The target is the putative transcriptional regulator ycf27 from Actinoplanes, or possibly one domain of it.

Target sequence: MDQPLVVVAEDDRDVRDLLTFFLEKAGYRTIGAHDGATAARLLTTTRPAALITDVHMPDMNGMDLCRLARRTFATQDIPIIMFSANTHQHDMQAGITAGADSYLPKPLSPSAVVSRLDELLSAGGLRRRDDVPAHTRAAVGGVFTLAGS

Starting minibinder: MSKEEKKEMEKEFLEKFMESLFIMFQALQEEYKERKKELENSNNGKGEELEEEIKKLAKELEKILKILMRLKERLEKVEQ

All structures and binding changes below were computed by a structure prediction model, and none was measured.

Step 1 was I67M. Here's my read on the prediction: probably a loss in affinity relative to the parent, meaning the best design so far. In the binder's second helix, I67 had rested against target D17, whereas the longer methionine reached target F21 instead. Binder L21 picked up target F21 and F22, but binder M24 lost target A139 and V140, and binder L28 lost F21. I suspect the new side chain disturbed the surrounding fit. I67 stayed.

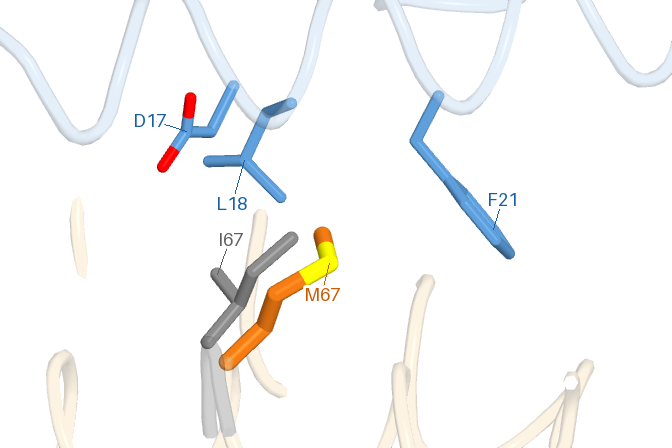
I67M beside target D17, L18 and F21, with the old side chain gray, the new one orange and target residues blue. These views use one predicted model apiece and draw its polar contacts as dashes; a bond that most other predictions lack is treated as absent in the text.

Step 2 combined M24P and E60Q. For binding to the target, the pair was predicted to be neutral. Binder M24, in the first helix, had touched target F21, F22, K25, A139 and V140, and proline kept only F22. In the second helix, Q60 stayed against target F21 but lost the salt bridge to target K25. Given those losses and proline's tendency to disrupt helices, the contacts did not explain the tie. Neither replacement was kept.

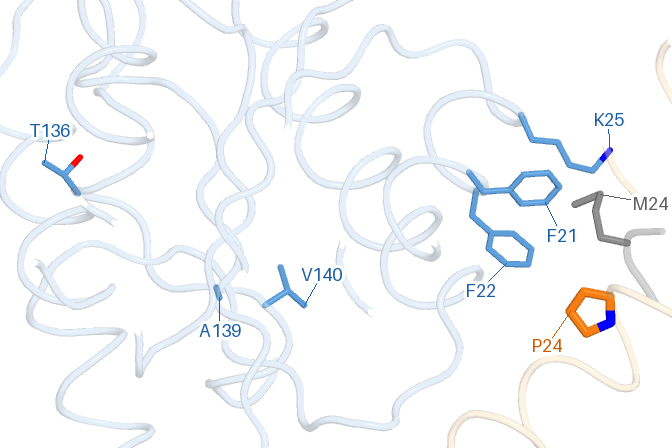
M24P with target F21, F22, K25, A139 and V140.

After S20A and E34R in step 3, the binder was expected to hold the target far more loosely than the parent did. Both positions lay in the first helix, where S20 had met target F144 and E34 had only grazed target H135. The variant could not be placed reliably on the target, so I couldn't tell whether the missing hydroxyl, the reversed charge or both mattered. Both were dropped.

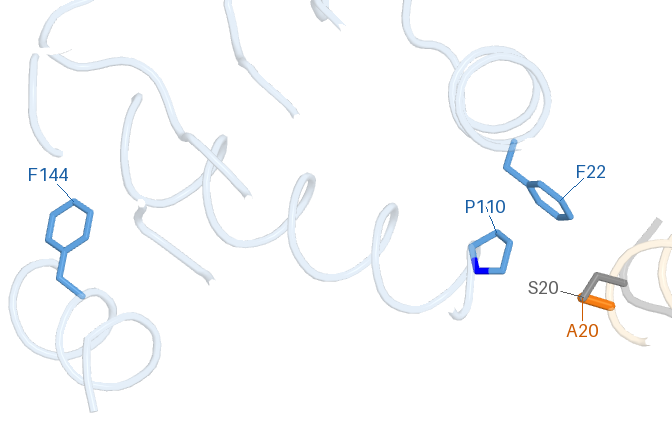
S20A with target F22, P110 and F144.

Step 4, M1P with E53Q, was predicted to enhance affinity compared with the parent. Neither position, one at the binder's N-terminus and the other in its second helix, touched the target consistently before or after. Elsewhere, binder M24 lost target A139, and binder E31 lost target H135 and its hydrogen bond to target T136. The contacts offered no reason for the gain, and neither replacement could be credited alone. The pair became part of the new parent.

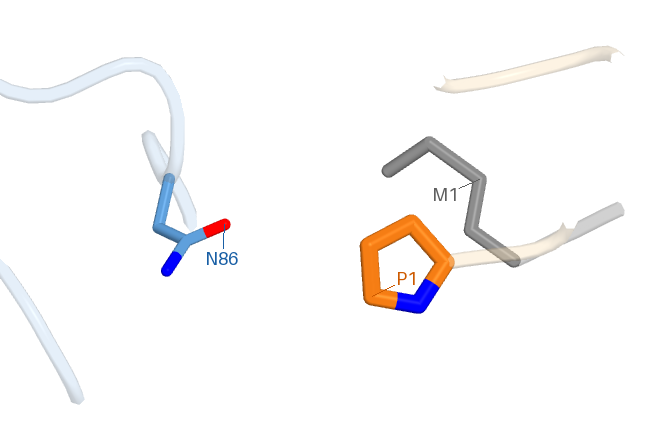
M1P and target N86, with the old binder laid onto the new pose.

Step 5 brought in R70K and L71K, and the computed affinity trailed the parent's by a wide margin. Binder R70 had formed salt bridges with target D14 and D17, despite sitting near the positive target R13, while binder L71 had leaned against D14. With the lysines, no dependable complex emerged. Lysine keeps arginine's charge but lacks its broad hydrogen-bonding head, and it is a poor substitute for leucine's greasy branch. Either could have mattered, and the parent stood.

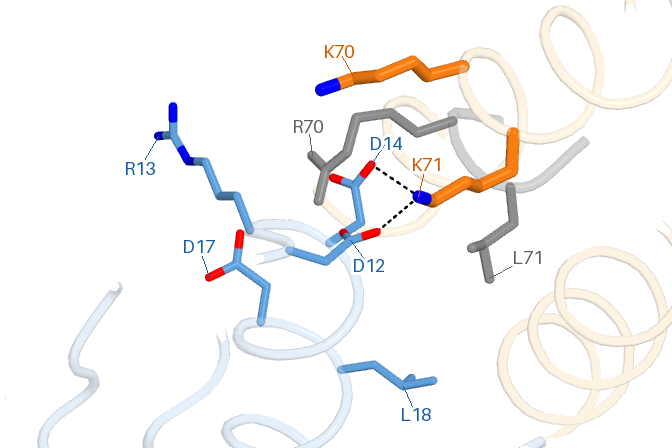
R70K and L71K with target D12, R13, D14, D17 and L18.

Step 6 was E52R, which on this prediction would make binding essentially no different. Neither side chain at this spot in the binder's second helix engaged the target, which probably explains why a full charge reversal went unnoticed. It was not carried forward.

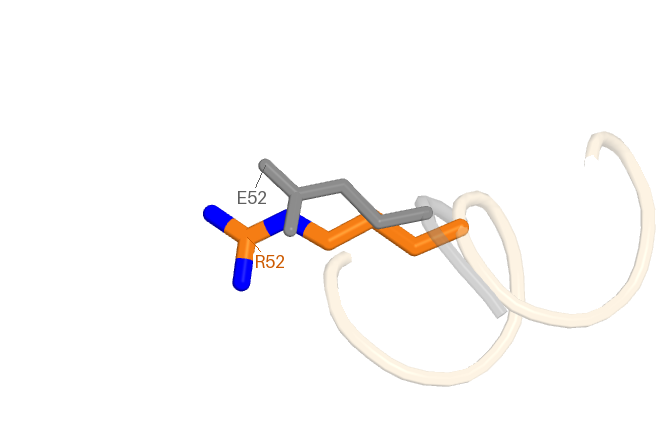
E52R, with no target residue near enough to be drawn.

Step 7 was F17H, and my read on the model was a probable loss in affinity. In the binder's first helix, F17 had sat among target V15, L18 and L108. Histidine kept L18, reached target P110 and hydrogen-bonded to the backbone of L108, but gave up V15. Binder K16 and S20 also lost their contacts with target P107 and P110, respectively. A polar ring seemed a poor match for this hydrophobic patch, even with a new hydrogen bond, so F17 remained.

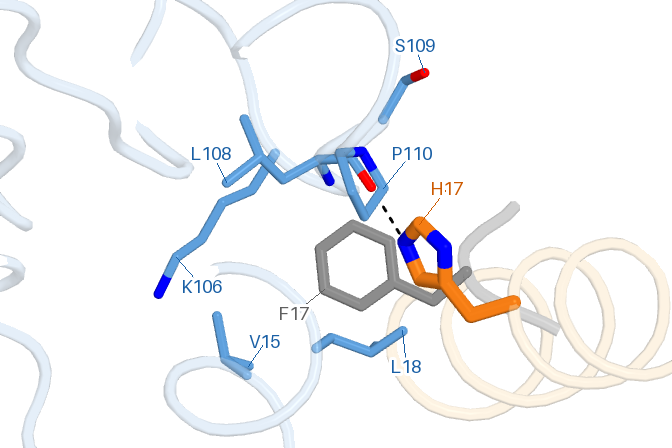
F17H with target V15, L18, L108 and P110.

Step 8 made E60Q on its own, and for binding it was predicted to be strongly detrimental. Glutamine still touched target F21 but, being uncharged, could not keep the salt bridge to target K25, which now paired with binder E31. Losing the original pairing was the likely cost. However, the same replacement had been tolerated alongside M24P on the earlier parent, so the value of this bridge apparently depended on context. E60 was retained.

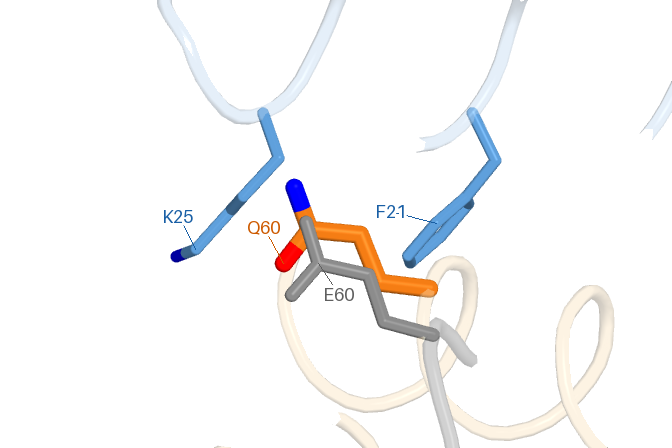
E60Q with target F21 and K25.

After E12R in step 9, the modelled binder held on about as tightly as the parent. Binder E12, in the first helix, had only brushed target P107, and arginine found no lasting partner. There was apparently little to lose here, and the parent was unchanged.

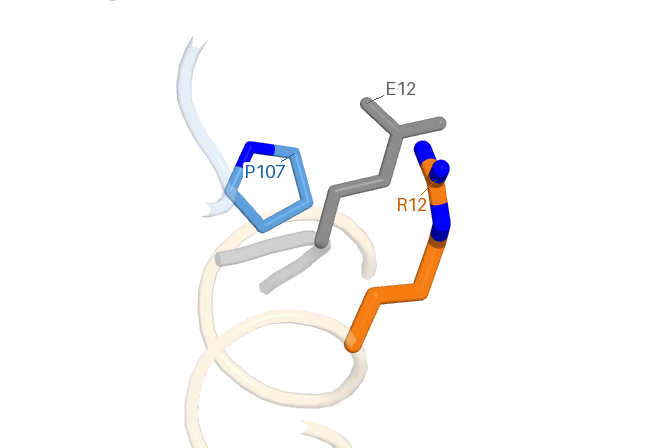
E12R with target P107.

Step 10, S20H together with I67Y, was predicted to reduce affinity sharply. Binder H20 added target F22 to the serine's contact with target P110, while binder Y67 left target D17 for L18 and F21. Meanwhile, binder F17 lost target V15 and binder E60 lost target F21, among other shifts. The larger rings may have crowded the interface. The move away from D17 resembled that of I67M, but the blame couldn't be divided, and neither was kept.

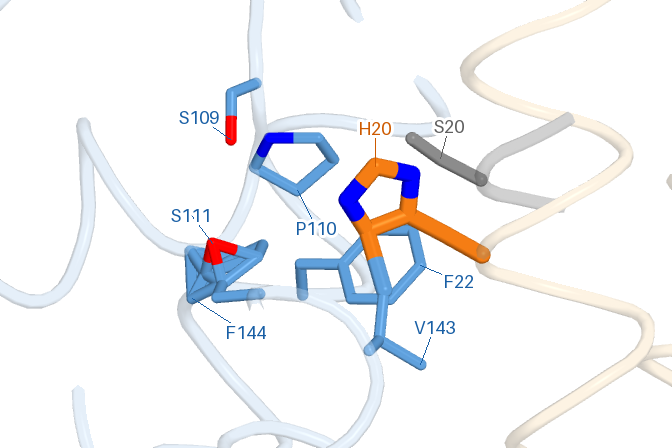
S20H with target F22, P110, V143 and F144.

In step 11, the predicted affinity conferred by E60H fell far below the parent's. The binder's glutamate had touched target F21 and paired with target K25, whereas the histidine variant gave no trustworthy binding arrangement. Histidine cannot supply a negative charge, so this fit the idea that this parent relied on an acid opposite K25. E60 stayed again.

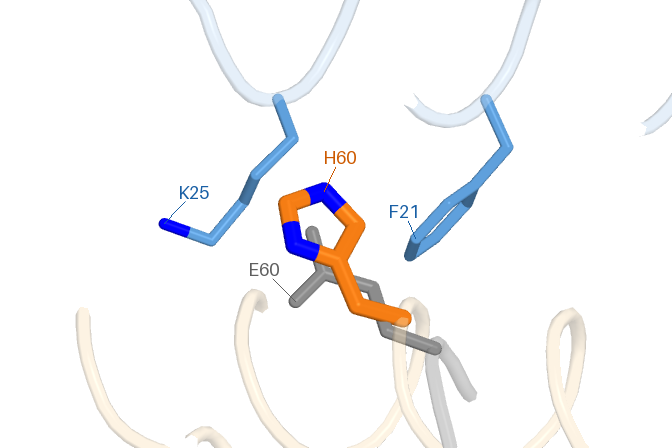
E60H with target F21 and K25.

Step 12 was M9I, which the model suggested would leave binding about the same. Neither residue made a steady target contact from this early part of the binder's first helix, so exchanging one hydrophobic shape for another presumably had little to act on. M9 was left in place.

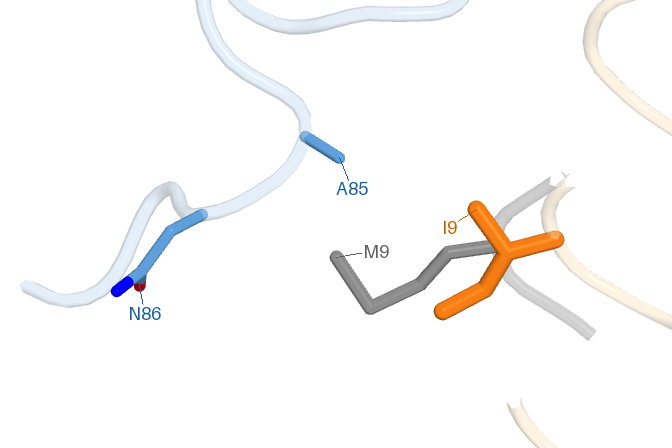
M9I with target A85 and N86.

Step 13 was F17M. My read on the prediction: probably a gain in affinity. The binder's methionine kept target V15 and L18 and let go of target L108. Unlike histidine, it preserved the hydrophobic character of the position, and its flexible chain may have settled against those residues more comfortably than a rigid ring. M17 went into the parent.

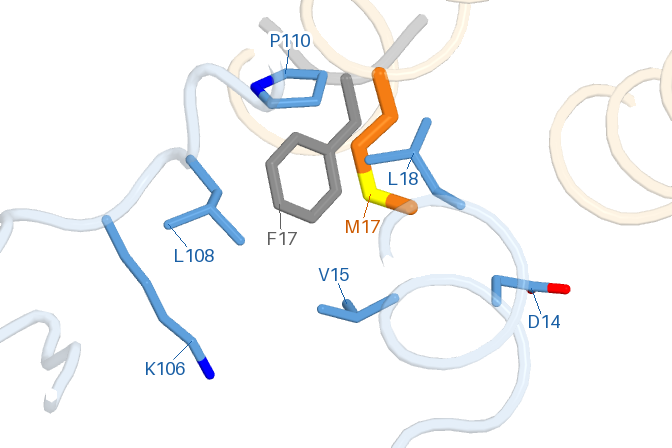
F17M with target V15, L18 and L108.

Step 14 paired M17F with Q29T, a combination computed to be strongly detrimental to binding. Phenylalanine regained target L108 alongside V15 and L18, while binder position 29 had no steady target contact either way. Undoing the previous gain probably accounted for part of the drop. Threonine, which is less comfortable in a helix than glutamine, might have added to it, but was never tried alone. Both were discarded.

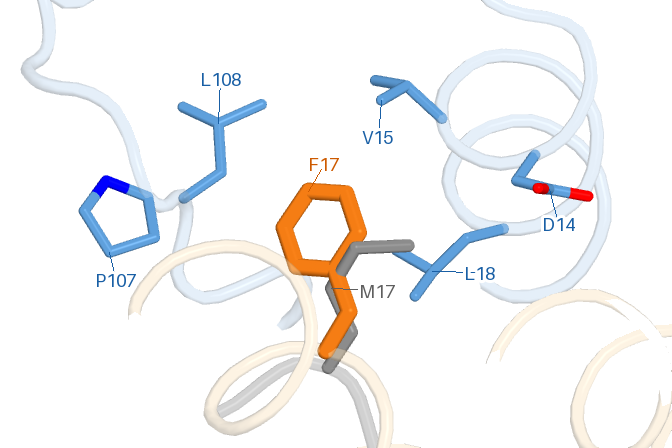
M17F with target V15, L18 and L108.

After I67V in step 15, the binder was predicted to grip the target more loosely than the parent. Valine still met target D17, but nearby binder K63 lost target F21. With both a longer and a shorter side chain faring worse, I inferred that isoleucine's size and shape suited this spot. It was retained.

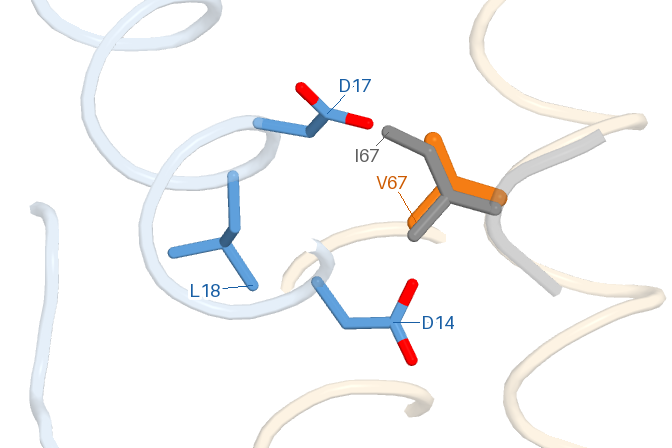
I67V with target D14, D17 and L18.

Step 16, F13A, was predicted to enhance affinity over the parent. Binder F13 had lain against target V15 and P107, and alanine only skimmed P107. Farther along the first helix, however, binder A27 gained contact with target H135, including a backbone hydrogen bond, and binder E31 reached target P133. Removing the ring may have let the helix settle against that more distant part of the target. A13 was carried forward.

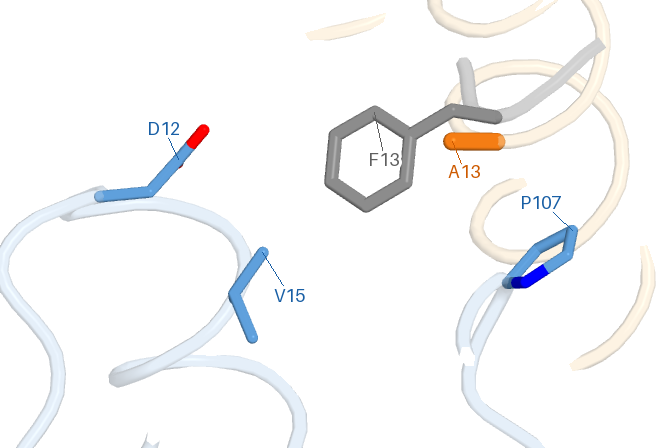
F13A with target D12, V15 and P107.

Step 17 was M24L, and its expected affinity trailed that of the parent. The binder's leucine kept target F21 and F22 but missed K25, A139 and V140. The recently gained contacts of binder A27 and E31 disappeared too. Methionine's longer reach appeared useful in this parent, although the tie in step 2 argued against its being indispensable. M24 stayed.

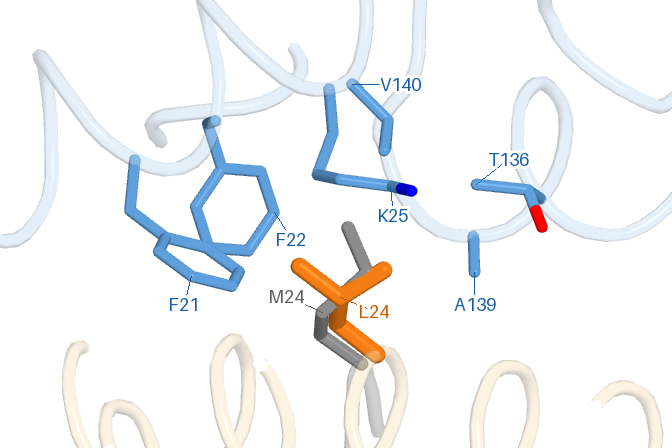
M24L with target F21, F22, K25, A139 and V140.

Step 18 tried E34Y, which on this prediction would make no real difference to binding. Binder E34 had been just within reach of target H135, and tyrosine made no consistent contact. Binder A27 lost its hold on H135 without evident cost, so that hydrogen bond probably wasn't the whole explanation for F13A. The replacement was not adopted.

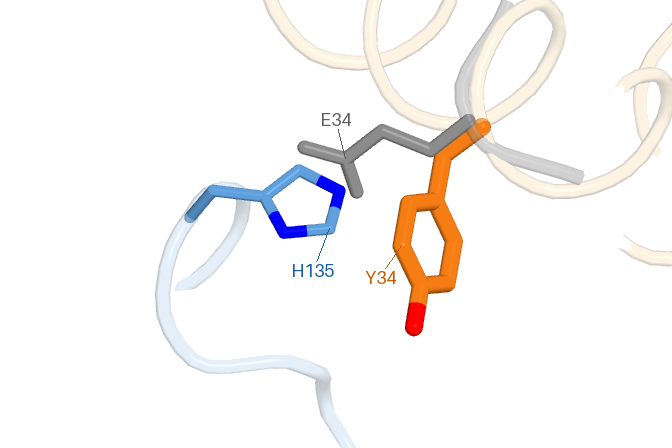
E34Y with target H135.

Step 19 combined K63T and I64V, and I read the computed result as probably no real change in affinity. Both smaller side chains in the binder's second helix still touched target F21, which may explain the tolerance, although binder M24 lost target V140 and binder A27 lost target H135. The parent stood.

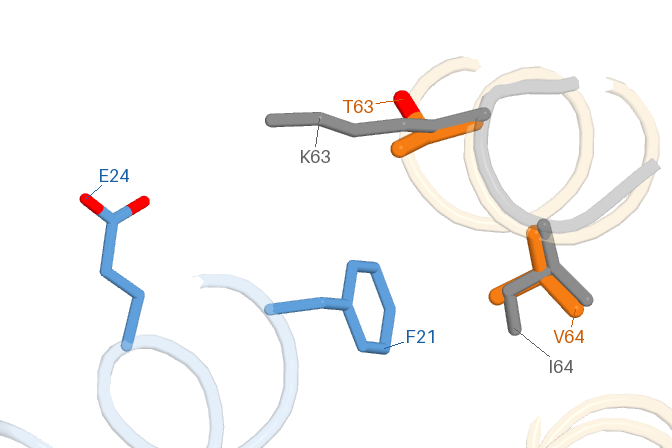
K63T and I64V with target F21 and E24.

The best design overall came from step 16. It carried M1P, F13A, F17M and E53Q, and was predicted to bind far better than the starting design.

Final sequence: PSKEEKKEMEKEALEKMMESLFIMFQALQEEYKERKKELENSNNGKGEELEEQIKKLAKELEKILKILMRLKERLEKVEQ

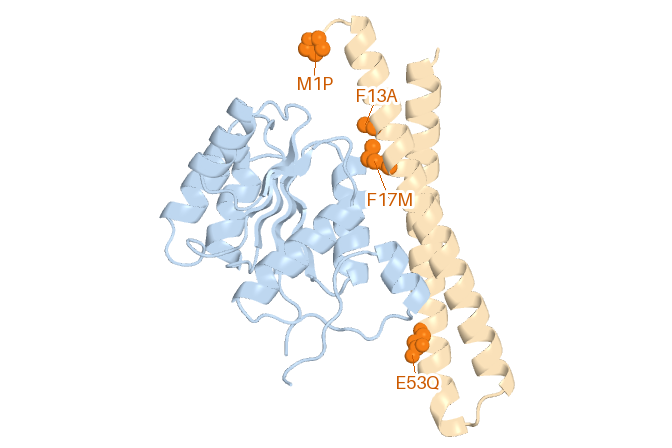
The final complex, with the target pale blue, the binder pale orange and the side chains that differ from the start as orange spheres.

For this target, the predictions favored a hydrophobic center with complementary charges alongside it. Binder M17 and L21 covered target L18, with M17 also meeting V15, and methionine did better at position 17 than phenylalanine or histidine. Binder M24 spanned target F21, F22, K25, A139 and V140. Binder L28, K63 and I64 also surrounded target F21, with some room for smaller side chains at 63 and 64. Isoleucine was preferred at binder position 67, against target D17, and alanine beat phenylalanine at binder position 13.

Among the charges, the predictions favored a glutamate at binder position 60 opposite target K25. The best design also kept binder R70 and R74 facing the target's acidic D12, D14 and D17, with L71 alongside, though R74 was never varied and the other two changed only together. The replacements to avoid, going by the models, were a polar ring at binder position 17, leucine at 24, loss of the acid at 60, lysines at both 70 and 71, and a longer or shorter side chain at 67. Both pairs that altered binder S20 also fared badly, so I'd be cautious there.